# Reading a Nanobody's Grip on a tRNA Synthetase Subunit, One Mutation at a Time

Our starting design is a nanobody, a single antibody domain, set against the phenylalanyl-tRNA synthetase alpha subunit from Enterococcus, an enzyme that joins phenylalanine to its tRNA. The sequence used may be one domain of that subunit. Numbering runs sequentially along each chain shown.

Target: MGEEYIKKIYFIEETQNIEGSYVEVKTLFVYEDKEKAFLTFQNLSKKRTPFFGLILSEYKIKASESYFYQLLKRWAHLPADFYRTMTILNYQTLAEIKM

Starting design: QVQLVESGGGLVQPGGSLRLSCAASGSISRNSIMGWYRQAPGKQRELVAHITRDGTTNYADSVKGRFTISRDNAKNTVYLQMNSLKPEDTAVYYCNEGDLPFPDEDGKKRIFYFSWGQGTQVTVSS

Modelled complex:
Amino acid sequence: MGEEYIKKIYFIEETQNIEGSYVEVKTLFVYEDKEKAFLTFQNLSKKRTPFFGLILSEYKIKASESYFYQLLKRWAHLPADFYRTMTILNYQTLAEIKM
Amino acid sequence: QVQLVESGGGLVQPGGSLRLSCAASGSISRNSIMGWYRQAPGKQRELVAHITRDGTTNYADSVKGRFTISRDNAKNTVYLQMNSLKPEDTAVYYCNEGDLPFPDEDGKKRIFYFSWGQGTQVTVSS
């Protein structure tokens, strides 16, 4: 068993509203650096049409260093359900553009 | 990967009933949410109903009181009981599966959809 640490990781997610205050979420980018995530979010928000929402999310996860590195560098090559492999402690919205 | 097999569609008269089933195979998480969307010709796909693993349901306003979603976790199967069917309910009905890992700190209920069925036709006509 590898040692696990609490890590913060930043997701830029495309959103669509669903009835009952549900939001469908799809990952666009993953960052370790909060400021890089904000910069990308701002750039994307300037280019987006109003068909989809955009969320910058902070996830707090418990992960080994090797898992964290795999997530950061290779998330686009993981199966679509890679979220099921994450040990998520919590998450929150840092910035949002609603549809 | 989760595979979804839908059944139960068909042709019924207005006021009739149908029961749709969707069996999931593969690895289903404890945060699983399963449900039904429908798409009529020339229309966008819309939510019909979904249900969490613990049984919390959500329905489109257009089907409330007429449709009931239920779930058998042991069989990984979701059911949609459709009563008092109207011509407006005519559509292809798609089963889906995803995760609702937990509400965020802002209270939004995020869903990550992973799997969709091939669809089953429901036609309500005289």
């Amino acid at each position: 068993m590898g040692e696990e640490y609490i890590k913060k990781i930043y997701f830029i997610e495309e959103t669509q509203n669903i009835e009952g205050s549900y939001v469908e979420v799809k990952t666009l980018f993953v960052y370790e650096d909060k400021e890089k995530a904000f910069l990308t979010f701002q750039n994307l928000s300037k280019k987006r049409t109003p068909f989809f929402g955009l969320i910058l999310s902070e996830y707090k996860i418990k992960a080994s260093e090797s898992y964290f590195y795999q997530l950061l560098k290779r998330w686009a090559h993981l199966p679509a359900d890679f979220y099921r492999t994450m040990t998520i402690l919590n998450y929150q919205t840092l910035a949002e553009i609603k549809m | 990967q989760v595979q979804l097999v839908e059944s139960g569609g068909g042709l019924v008269q207005p006021g009739g009933s149908l029961r749709l089933s969707c069996a999931a195979s593969g690895s289903i998480s404890r945060n699983s949410i399963m449900g039904w969307y429908r798409q009529a010709p020339g229309k966008q796909r819309e939510l019909v109903a979904h249900i969490t693993r613990d049984g919390t349901t959500n329905y489109a306003d257009s089907v409330k009181g007429r449709f009931t979603i239920s779930r058998d976790n042991a069989k990984n199967t979701v059911y949609l009981q459709m009563n008092s069917l109207k011509p407006e309910d005519t559509a292809v009905y798609y089963c889906n599966e995803g995760d609702l890992p937990f509400p965020d700190e802002d209270g939004k209920k995020r869903i990550f959809y992973f799997s969709w069925g091939q669809g089953t036709q429901v036609t309500v006509s005289s």

How does the starting design sit? Mostly on its long third loop, CDR3. Part of that loop runs beside a target strand, where K109 and I111 pair backbone to backbone with the target's V23, and I111 also with V25. Binder residues L100, K109 and I111 rest on the target's Y22. Further along, R110 forms a salt bridge with the target's E13, and K108 forms one with E96. F112 and F114 lie against a target helix around A80, Y83 and R84, where binder residues E97 and D99 pair with R84's positive charge. Outside CDR3, H50 and N58 also touch Y22.

Every structure and every outcome here is a computed prediction, and none has been tested at the bench. Each trial is compared with the running best, which changes only when a trial scores above it.

## K109S

What happens when the lysine at 109, in the middle of CDR3, becomes serine? Predicted affinity falls, and the running best stays as it is. K109 lies on the target's Y22 and pairs through its backbone with V23. With S109, the model finds no dependable placement for the binder. Serine is much shorter, so it probably covers less of the tyrosine.

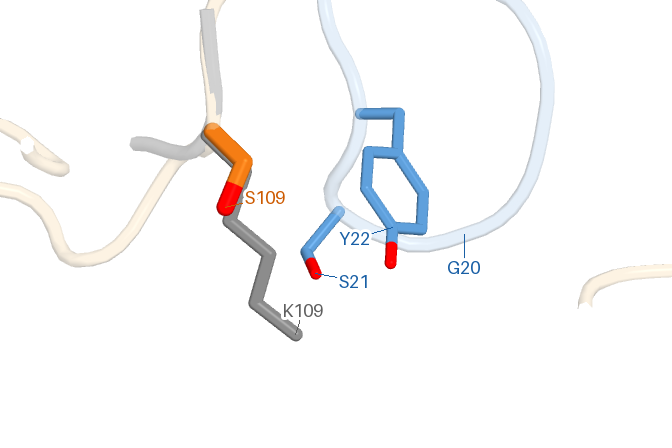
Close-up of K109S with the target's G20, S21 and Y22; the old side chain is gray, the new one orange and the target's residues blue. Dashes in these pictures mark polar contacts in a single prediction; the text goes by what most predictions agree on, which may be fewer bonds.

## Y59W, F102H and R110S

Can the interface take three mutations at once, one in CDR2 and two in CDR3? Together they are predicted to weaken binding, so none is kept. The binder's Y59 only grazes the target's E19. F102 rests on I88 and Y91, and R110 pairs with E13 while also reaching V25, S57, Y91 and T93. The variant's pose is unreliable. Serine has no charge to offer E13, which may be part of the loss, but the trial cannot divide the blame.

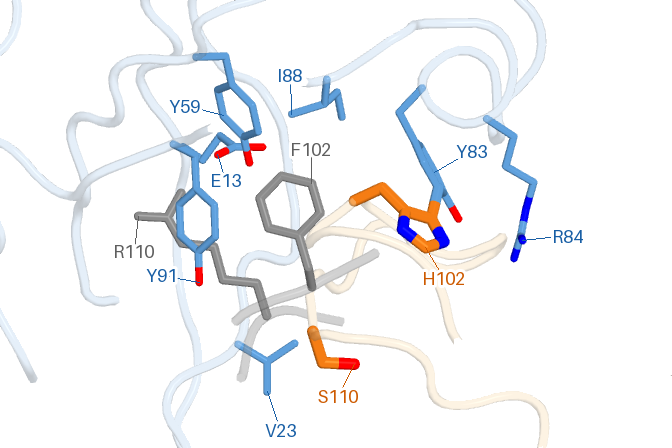
Close-up of R110S and F102H with the target's E13, V23, Y59, Y83, R84, I88 and Y91.

## E105M, K109S and F112L

What if K109S comes back with two companions in the same loop? This trio scores below the running best and is dropped. E105 hydrogen-bonds to the target's N90 and pairs through its backbone with Y91, while F112 lies on V25 and Y83. None of these contacts can be read with confidence in the variant. K109S was unfavorable alone, so it may contribute here, but the shares of E105M and F112L stay unknown.

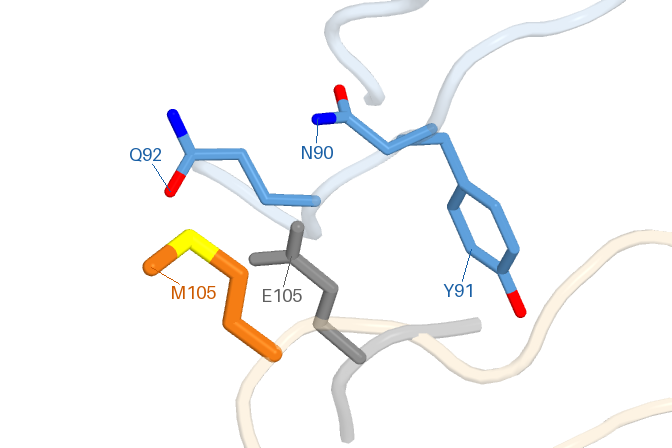
Close-up of E105M with the target's N90, Y91 and Q92.

## D99N, K109P and I111H

How does the loop respond to asparagine at 99, proline at 109 and histidine at 111? Binding is predicted to weaken, and the running best holds. D99 forms a salt bridge with the target's R84, while K109 and I111 share the backbone pairing along the strand and both rest on Y22. The variant gives no trustworthy pose. Proline is generally a poor fit for backbone pairing, which may hurt at 109, though the other two mutations could matter as much.

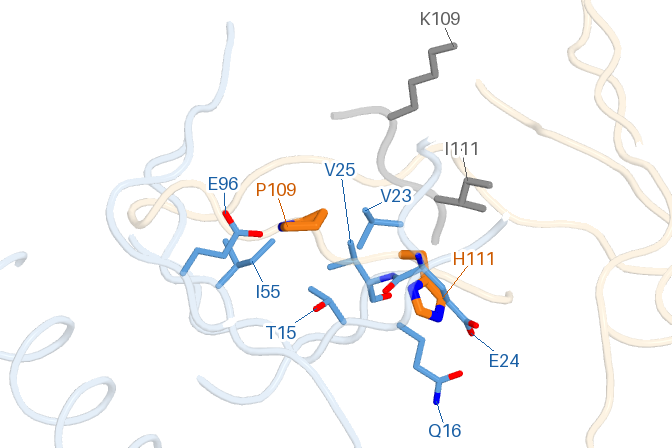
Close-up of I111H and K109P, with the variant laid onto the earlier design's pose, and the target's T15, Q16, V23, E24, V25, I55 and E96.

## L100I, D106E and F114L

These three mutations look gentle, since each keeps the general character of its residue. Are they? Predicted affinity falls, and all three are set aside. L100 rests on the target's Y22, D106 hydrogen-bonds to T93, and F114 lies across A80, D81 and R84. The model no longer places the binder reliably. Leucine lacks phenylalanine's flat ring, so F114L may give up contact surface on the helix, but nothing here isolates it.

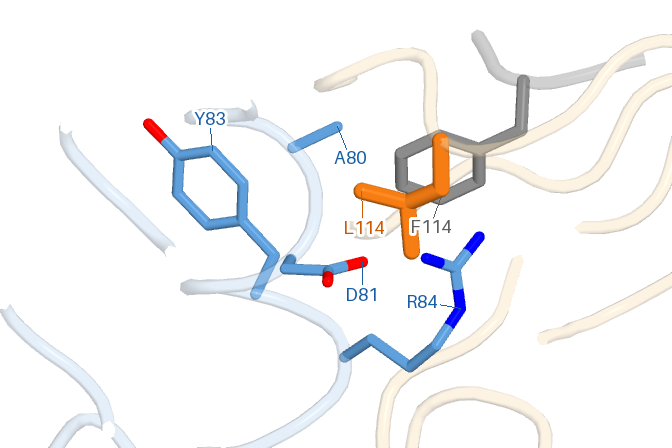
Close-up of F114L with the target's A80, D81, Y83 and R84.

## G98R, F102S and F112Y

What do a large charged residue at 98, a small polar one at 102 and an added hydroxyl at 112 do together? The combination scores below the running best and goes no further. G98 sits at the edge of the target's R84, F102 rests on I88 and Y91, and F112 on V25 and Y83. No firm pose emerges for the variant. One plausible problem is G98R, which brings a positive charge near the positive R84.

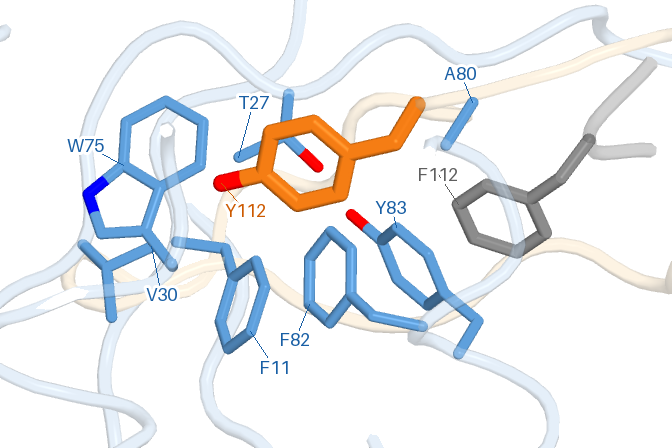
Close-up of F112Y, with the variant laid onto the earlier design's pose, and the target's F11, T27, V30, W75, A80, F82 and Y83.

## S29Y, N58R and R110K

If R110 matters for its charge, does lysine do as well, here alongside S29Y in CDR1 and N58R in CDR2? The trio is predicted to weaken binding, and the running best is unchanged. S29 rests on the target's R84, and N58's side chain hydrogen-bonds to the backbone of E19. The variant's placement is too uncertain to compare. R110K keeps the positive charge, so lost charge cannot be the explanation, and the contacts offer no other.

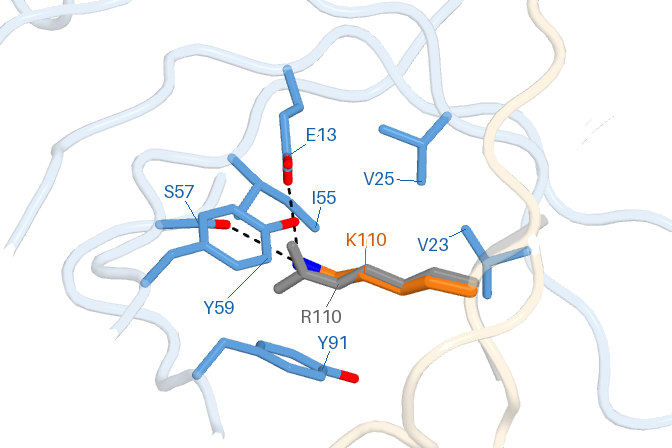
Close-up of R110K with the target's E13, V23, V25, I55, S57, Y59 and Y91.

## F102M, D104E and K108R

What follows when three CDR3 residues change to others of broadly similar character? Predicted affinity rises, and all three mutations carry forward. M102 shifts its packing from the target's I88 and Y91 to L89 and N90, keeping its backbone hydrogen bond to Y91. E104 still touches Y91 and adds a backbone hydrogen bond to it. R108 keeps the salt bridge with E96 and now also lies on V23. Elsewhere, E105 loses its hydrogen bond to N90. Arginine's larger side chain may help it cover V23, but credit belongs to the group.

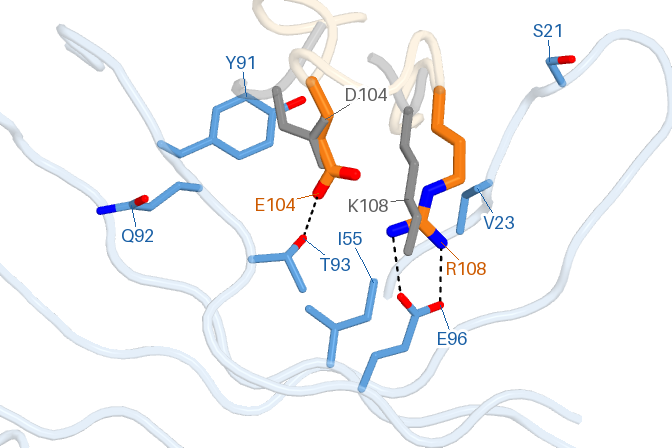
Close-up of K108R and D104E with the target's S21, V23, I55, Y91, Q92, T93 and E96.

## E104F

Should position 104, now glutamate, carry a charge at all, or would phenylalanine do better? Phenylalanine scores above the running best and becomes part of it. The contacts with Y91 disappear, and F104 settles on the target's V23 and I55 instead. R110 loses its hydrogen bonds to S57 and T93, while D106 gains a salt bridge with K98. The likely reason for the gain is that a greasy aromatic ring suits two greasy neighbors better than a charged side chain does.

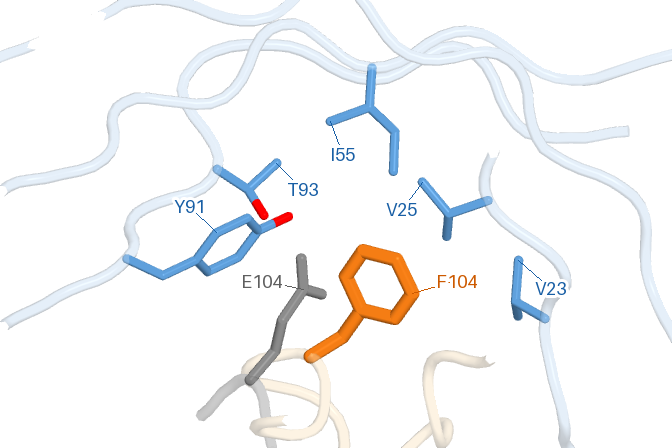
Close-up of E104F with the target's V23, V25, I55, Y91 and T93.

## K109S beside F104

Does serine at 109 fare differently now that its surroundings have changed? It is again predicted to weaken binding, and K109 stays. This time the pose holds, and the listed contacts are the same before and after: backbone pairing with the target's S21 and V23, and packing on Y22. The contact list therefore doesn't explain the drop. Serine's smaller size, leaving less surface against Y22, is a reasonable guess.

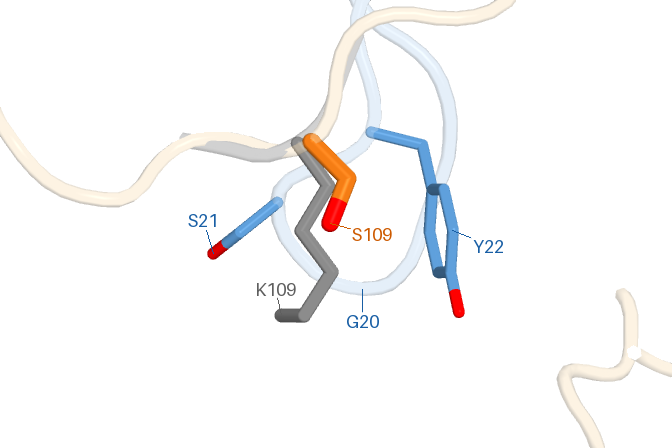
Close-up of K109S with the target's G20, S21 and Y22.

## R108K

Is R108 any better than the lysine that began at this position? Returning to lysine makes predicted affinity fall sharply, so arginine remains. K108 still lies on the target's V23 but loses the salt bridge with E96. Nearby, F104 leaves V23 and I55, and M102 leaves Y91. New contacts from S27 to R84 and from the binder's Y37 to E24 do not make up for this. Both residues are positive, and lysine did reach E96 in the starting design, so charge alone is not the answer. Arginine's greater size may suit the spot beside F104.

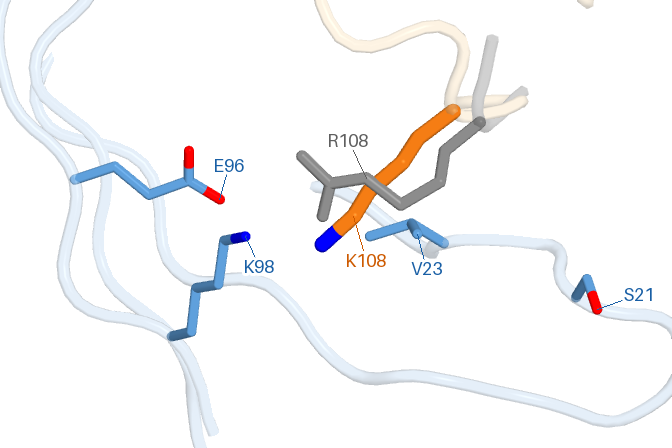
Close-up of R108K with the target's S21, V23, E96 and K98.

## Y59L, F104E and K109S

What if glutamate returns at 104, with K109S and a new leucine at the binder's position 59? The set scores far below the running best and is rejected. F104 had been resting on the target's V23 and I55, and the variant has no reliable pose to show what replaces that. A charged glutamate is a poor match for those greasy residues, and K109S was already unfavorable alone. Y59L, at a position that only brushes E19, cannot be judged from this trial.

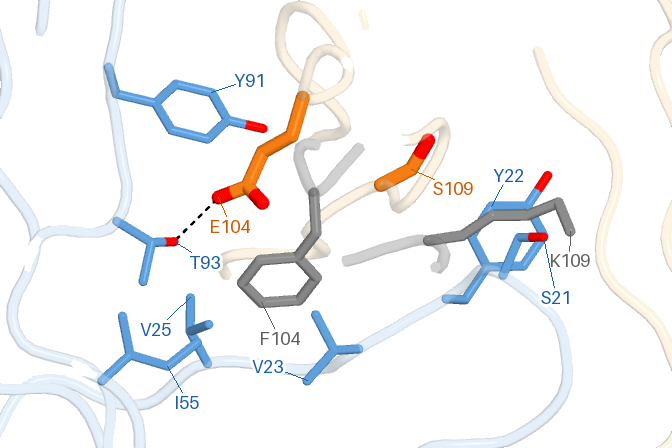
Close-up of K109S and F104E with the target's S21, Y22, V23, V25, I55, Y91 and T93.

## S27Q, S29R and F114Y

Could longer CDR1 side chains, plus a hydroxyl on the ring at 114, improve the hold near the helix? The three are predicted to weaken binding strongly, and none is adopted. S27 and S29 were only grazing the target's R84, and their replacements make no lasting contact. F114 had touched A80, D81, Y83 and R84, whereas Y114 keeps only R84. S29R may be repelled by the like charge of R84, though the trial cannot separate the three effects.

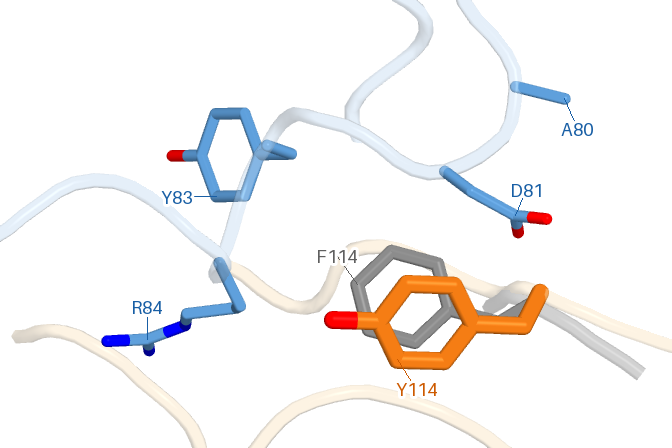
Close-up of F114Y with the target's A80, D81, Y83 and R84.

## Y59L, D99Q and P101L

What does the design gain or lose when D99 gives up its charge, P101 becomes leucine and the binder's Y59 becomes leucine too? Predicted affinity rises, and all three mutations join the running best. This happens even though the salt bridge between D99 and the target's R84 is gone, with Q99 merely brushing Y83. L101 rests on Y83, as P101 did, L59 has no lasting contact, and F104 adds T93. Leucine may offer Y83 a more adaptable greasy surface than proline, but the gain belongs to the set.

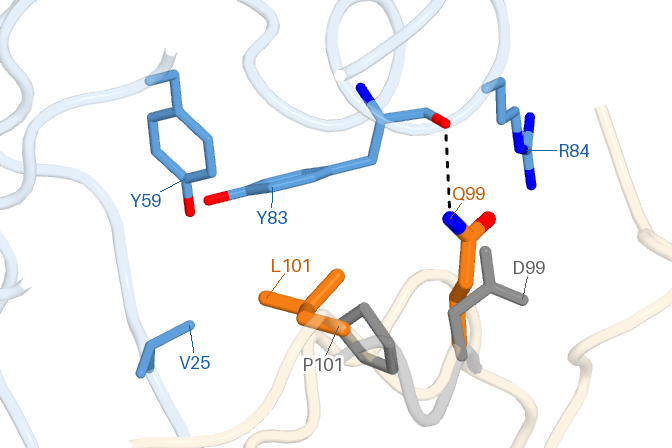
Close-up of P101L and D99Q with the target's V25, Y59, Y83 and R84.

## H50W, R110Q and I111W

Can two tryptophans and a neutral residue at 110 hold the center of the interface? They score far below the running best, which stands. H50 and I111 both rest on the target's Y22, and I111 pairs through its backbone with V23 and V25. R110 holds E13 by a salt bridge and hydrogen-bonds to the target's Y59. The variant has no dependable pose. Glutamine cannot replace the charge facing E13, a likely but unisolated part of the loss.

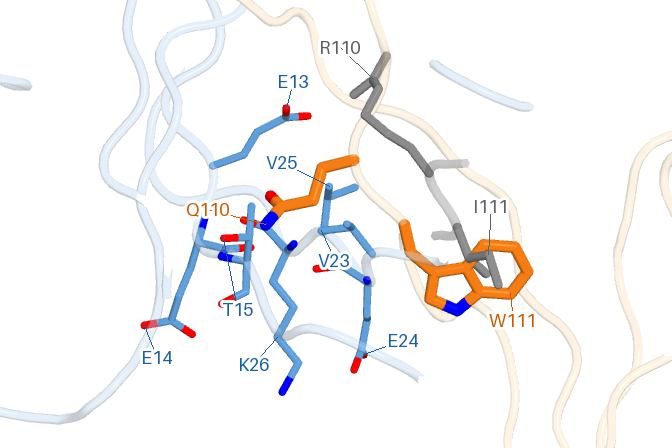
Close-up of R110Q and I111W, with the variant laid onto the earlier design's pose, and the target's E13, E14, T15, V23, E24, V25 and K26.

## Q99L

Q99 only brushes the target's Y83, so would a greasy leucine there do more? It is predicted to weaken binding, and Q99 stays. L99 does pack on Y83, yet F104 loses its contact with T93. The contacts pull in opposite directions and don't settle the matter. What the trial does show is that an extra contact need not bring a better prediction.

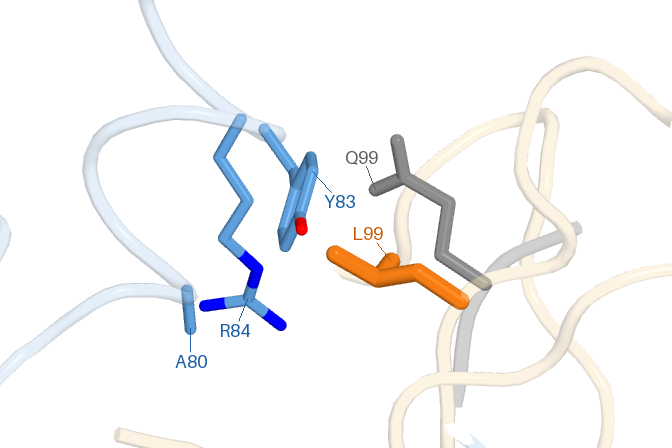
Close-up of Q99L with the target's A80, Y83 and R84.

## F112L

How much depends on the ring at 112, now tested by itself? A great deal, it seems: predicted affinity drops steeply with leucine, and F112 is retained. L112 still touches the target's V25, P79 and Y83 but loses A80, and F104 again loses T93. Leucine is greasy too, so the likely shortfall is the size and flatness of the missing ring.

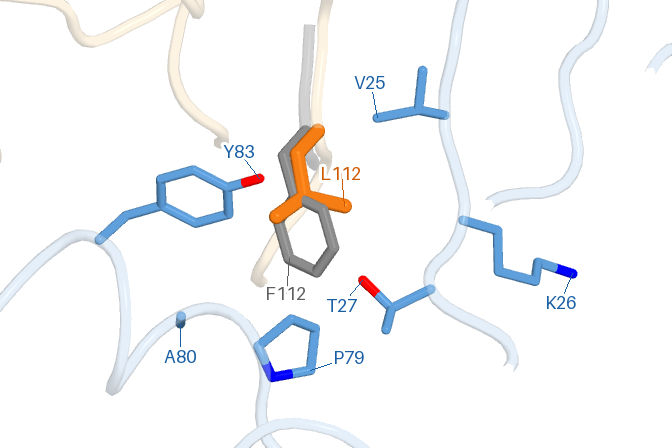
Close-up of F112L with the target's V25, K26, T27, P79, A80 and Y83.

## L101Y

Would an aromatic residue at 101 meet the target's Y83 better than leucine does? Tyrosine scores far below the running best, so L101 remains. Y101 barely reaches Y83, while F104 loses T93 and F112 loses A80. P103 gains a backbone hydrogen bond to Y91, which is not enough to offset the fall. Tyrosine's extra bulk may simply fit poorly here.

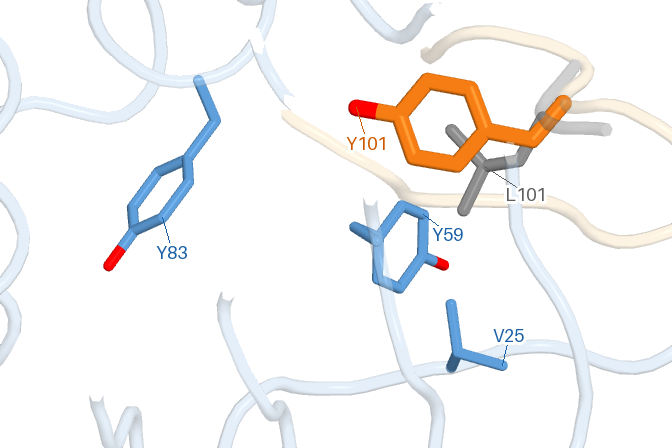
Close-up of L101Y with the target's V25, Y59 and Y83.

## R110P

What remains at 110 if arginine alone gives way to proline? Binding is predicted to weaken, and R110 keeps its place. P110 only skims the target's V23 and V25, and the salt bridge with E13 and the hydrogen bond to the target's Y59 are gone. F104 gains Y91 and D106 regains its salt bridge with K98, without rescuing the prediction. Proline has no charge to offer E13, which probably accounts for some of the loss.

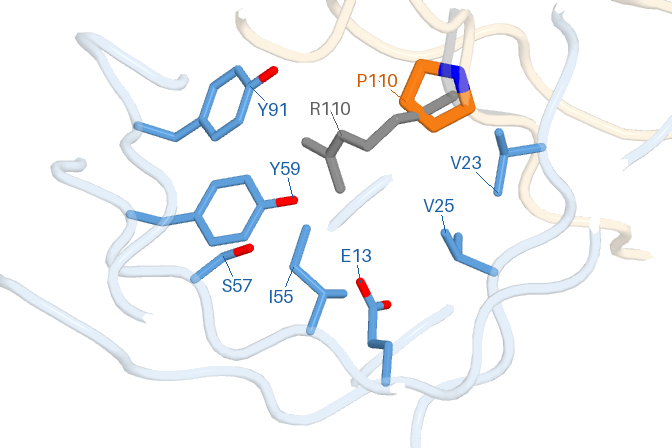
Close-up of R110P with the target's E13, V23, V25, I55, S57, Y59 and Y91.

## The design that stands

The overall best is the design reached with Y59L, D99Q and P101L, which also carries F102M, K108R and, at position 104, phenylalanine in place of the original aspartate. It is predicted to bind far more strongly than the starting design, with a confident modelled interface.

Final design: QVQLVESGGGLVQPGGSLRLSCAASGSISRNSIMGWYRQAPGKQRELVAHITRDGTTNLADSVKGRFTISRDNAKNTVYLQMNSLKPEDTAVYYCNEGQLLMPFEDGRKRIFYFSWGQGTQVTVSS

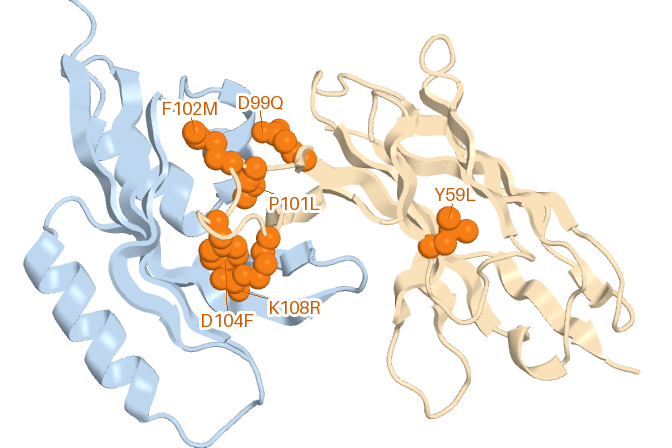
The whole final complex, with the target pale blue, the binder pale orange and the side chains that differ from the start shown as orange spheres.

## What this target wants from a binder

The predictions favor a CDR3 that pairs with the target's strand around V23 and V25 while its side chains reach out to either side. The clearest evidence comes from mutations tried alone. At 104, they favor phenylalanine over glutamate, against the target's V23 and I55. At 108, they favor arginine over lysine once F104 is present, with E96 and V23 in reach. At 109, they favor lysine over serine, over Y22. At 110, they favor arginine, facing E13; proline fails alone, while serine, lysine and glutamine fail only in company. At 112, a full phenylalanine ring beats leucine against V25, P79, A80 and Y83.

Near Y83, leucine at 101 is favored over tyrosine, and glutamine at 99 over leucine. How much each contributed when it first arrived is unknown, as is the separate value of M102 and L59.

Other lessons are weaker, because the mutations came in groups. Keeping I111 on Y22 and F114 on the helix is consistent with every trial, but neither position was tested alone. Extra positive charge near R84 looks risky for the same limited reason.

What do the predictions advise against? Charge against the greasy V23 and I55, shortened side chains over Y22 and the helix, and the loss of arginine opposite E13. They also caution against judging by contacts alone: one favored set gave up a salt bridge, and one rejected mutation gained a greasy contact.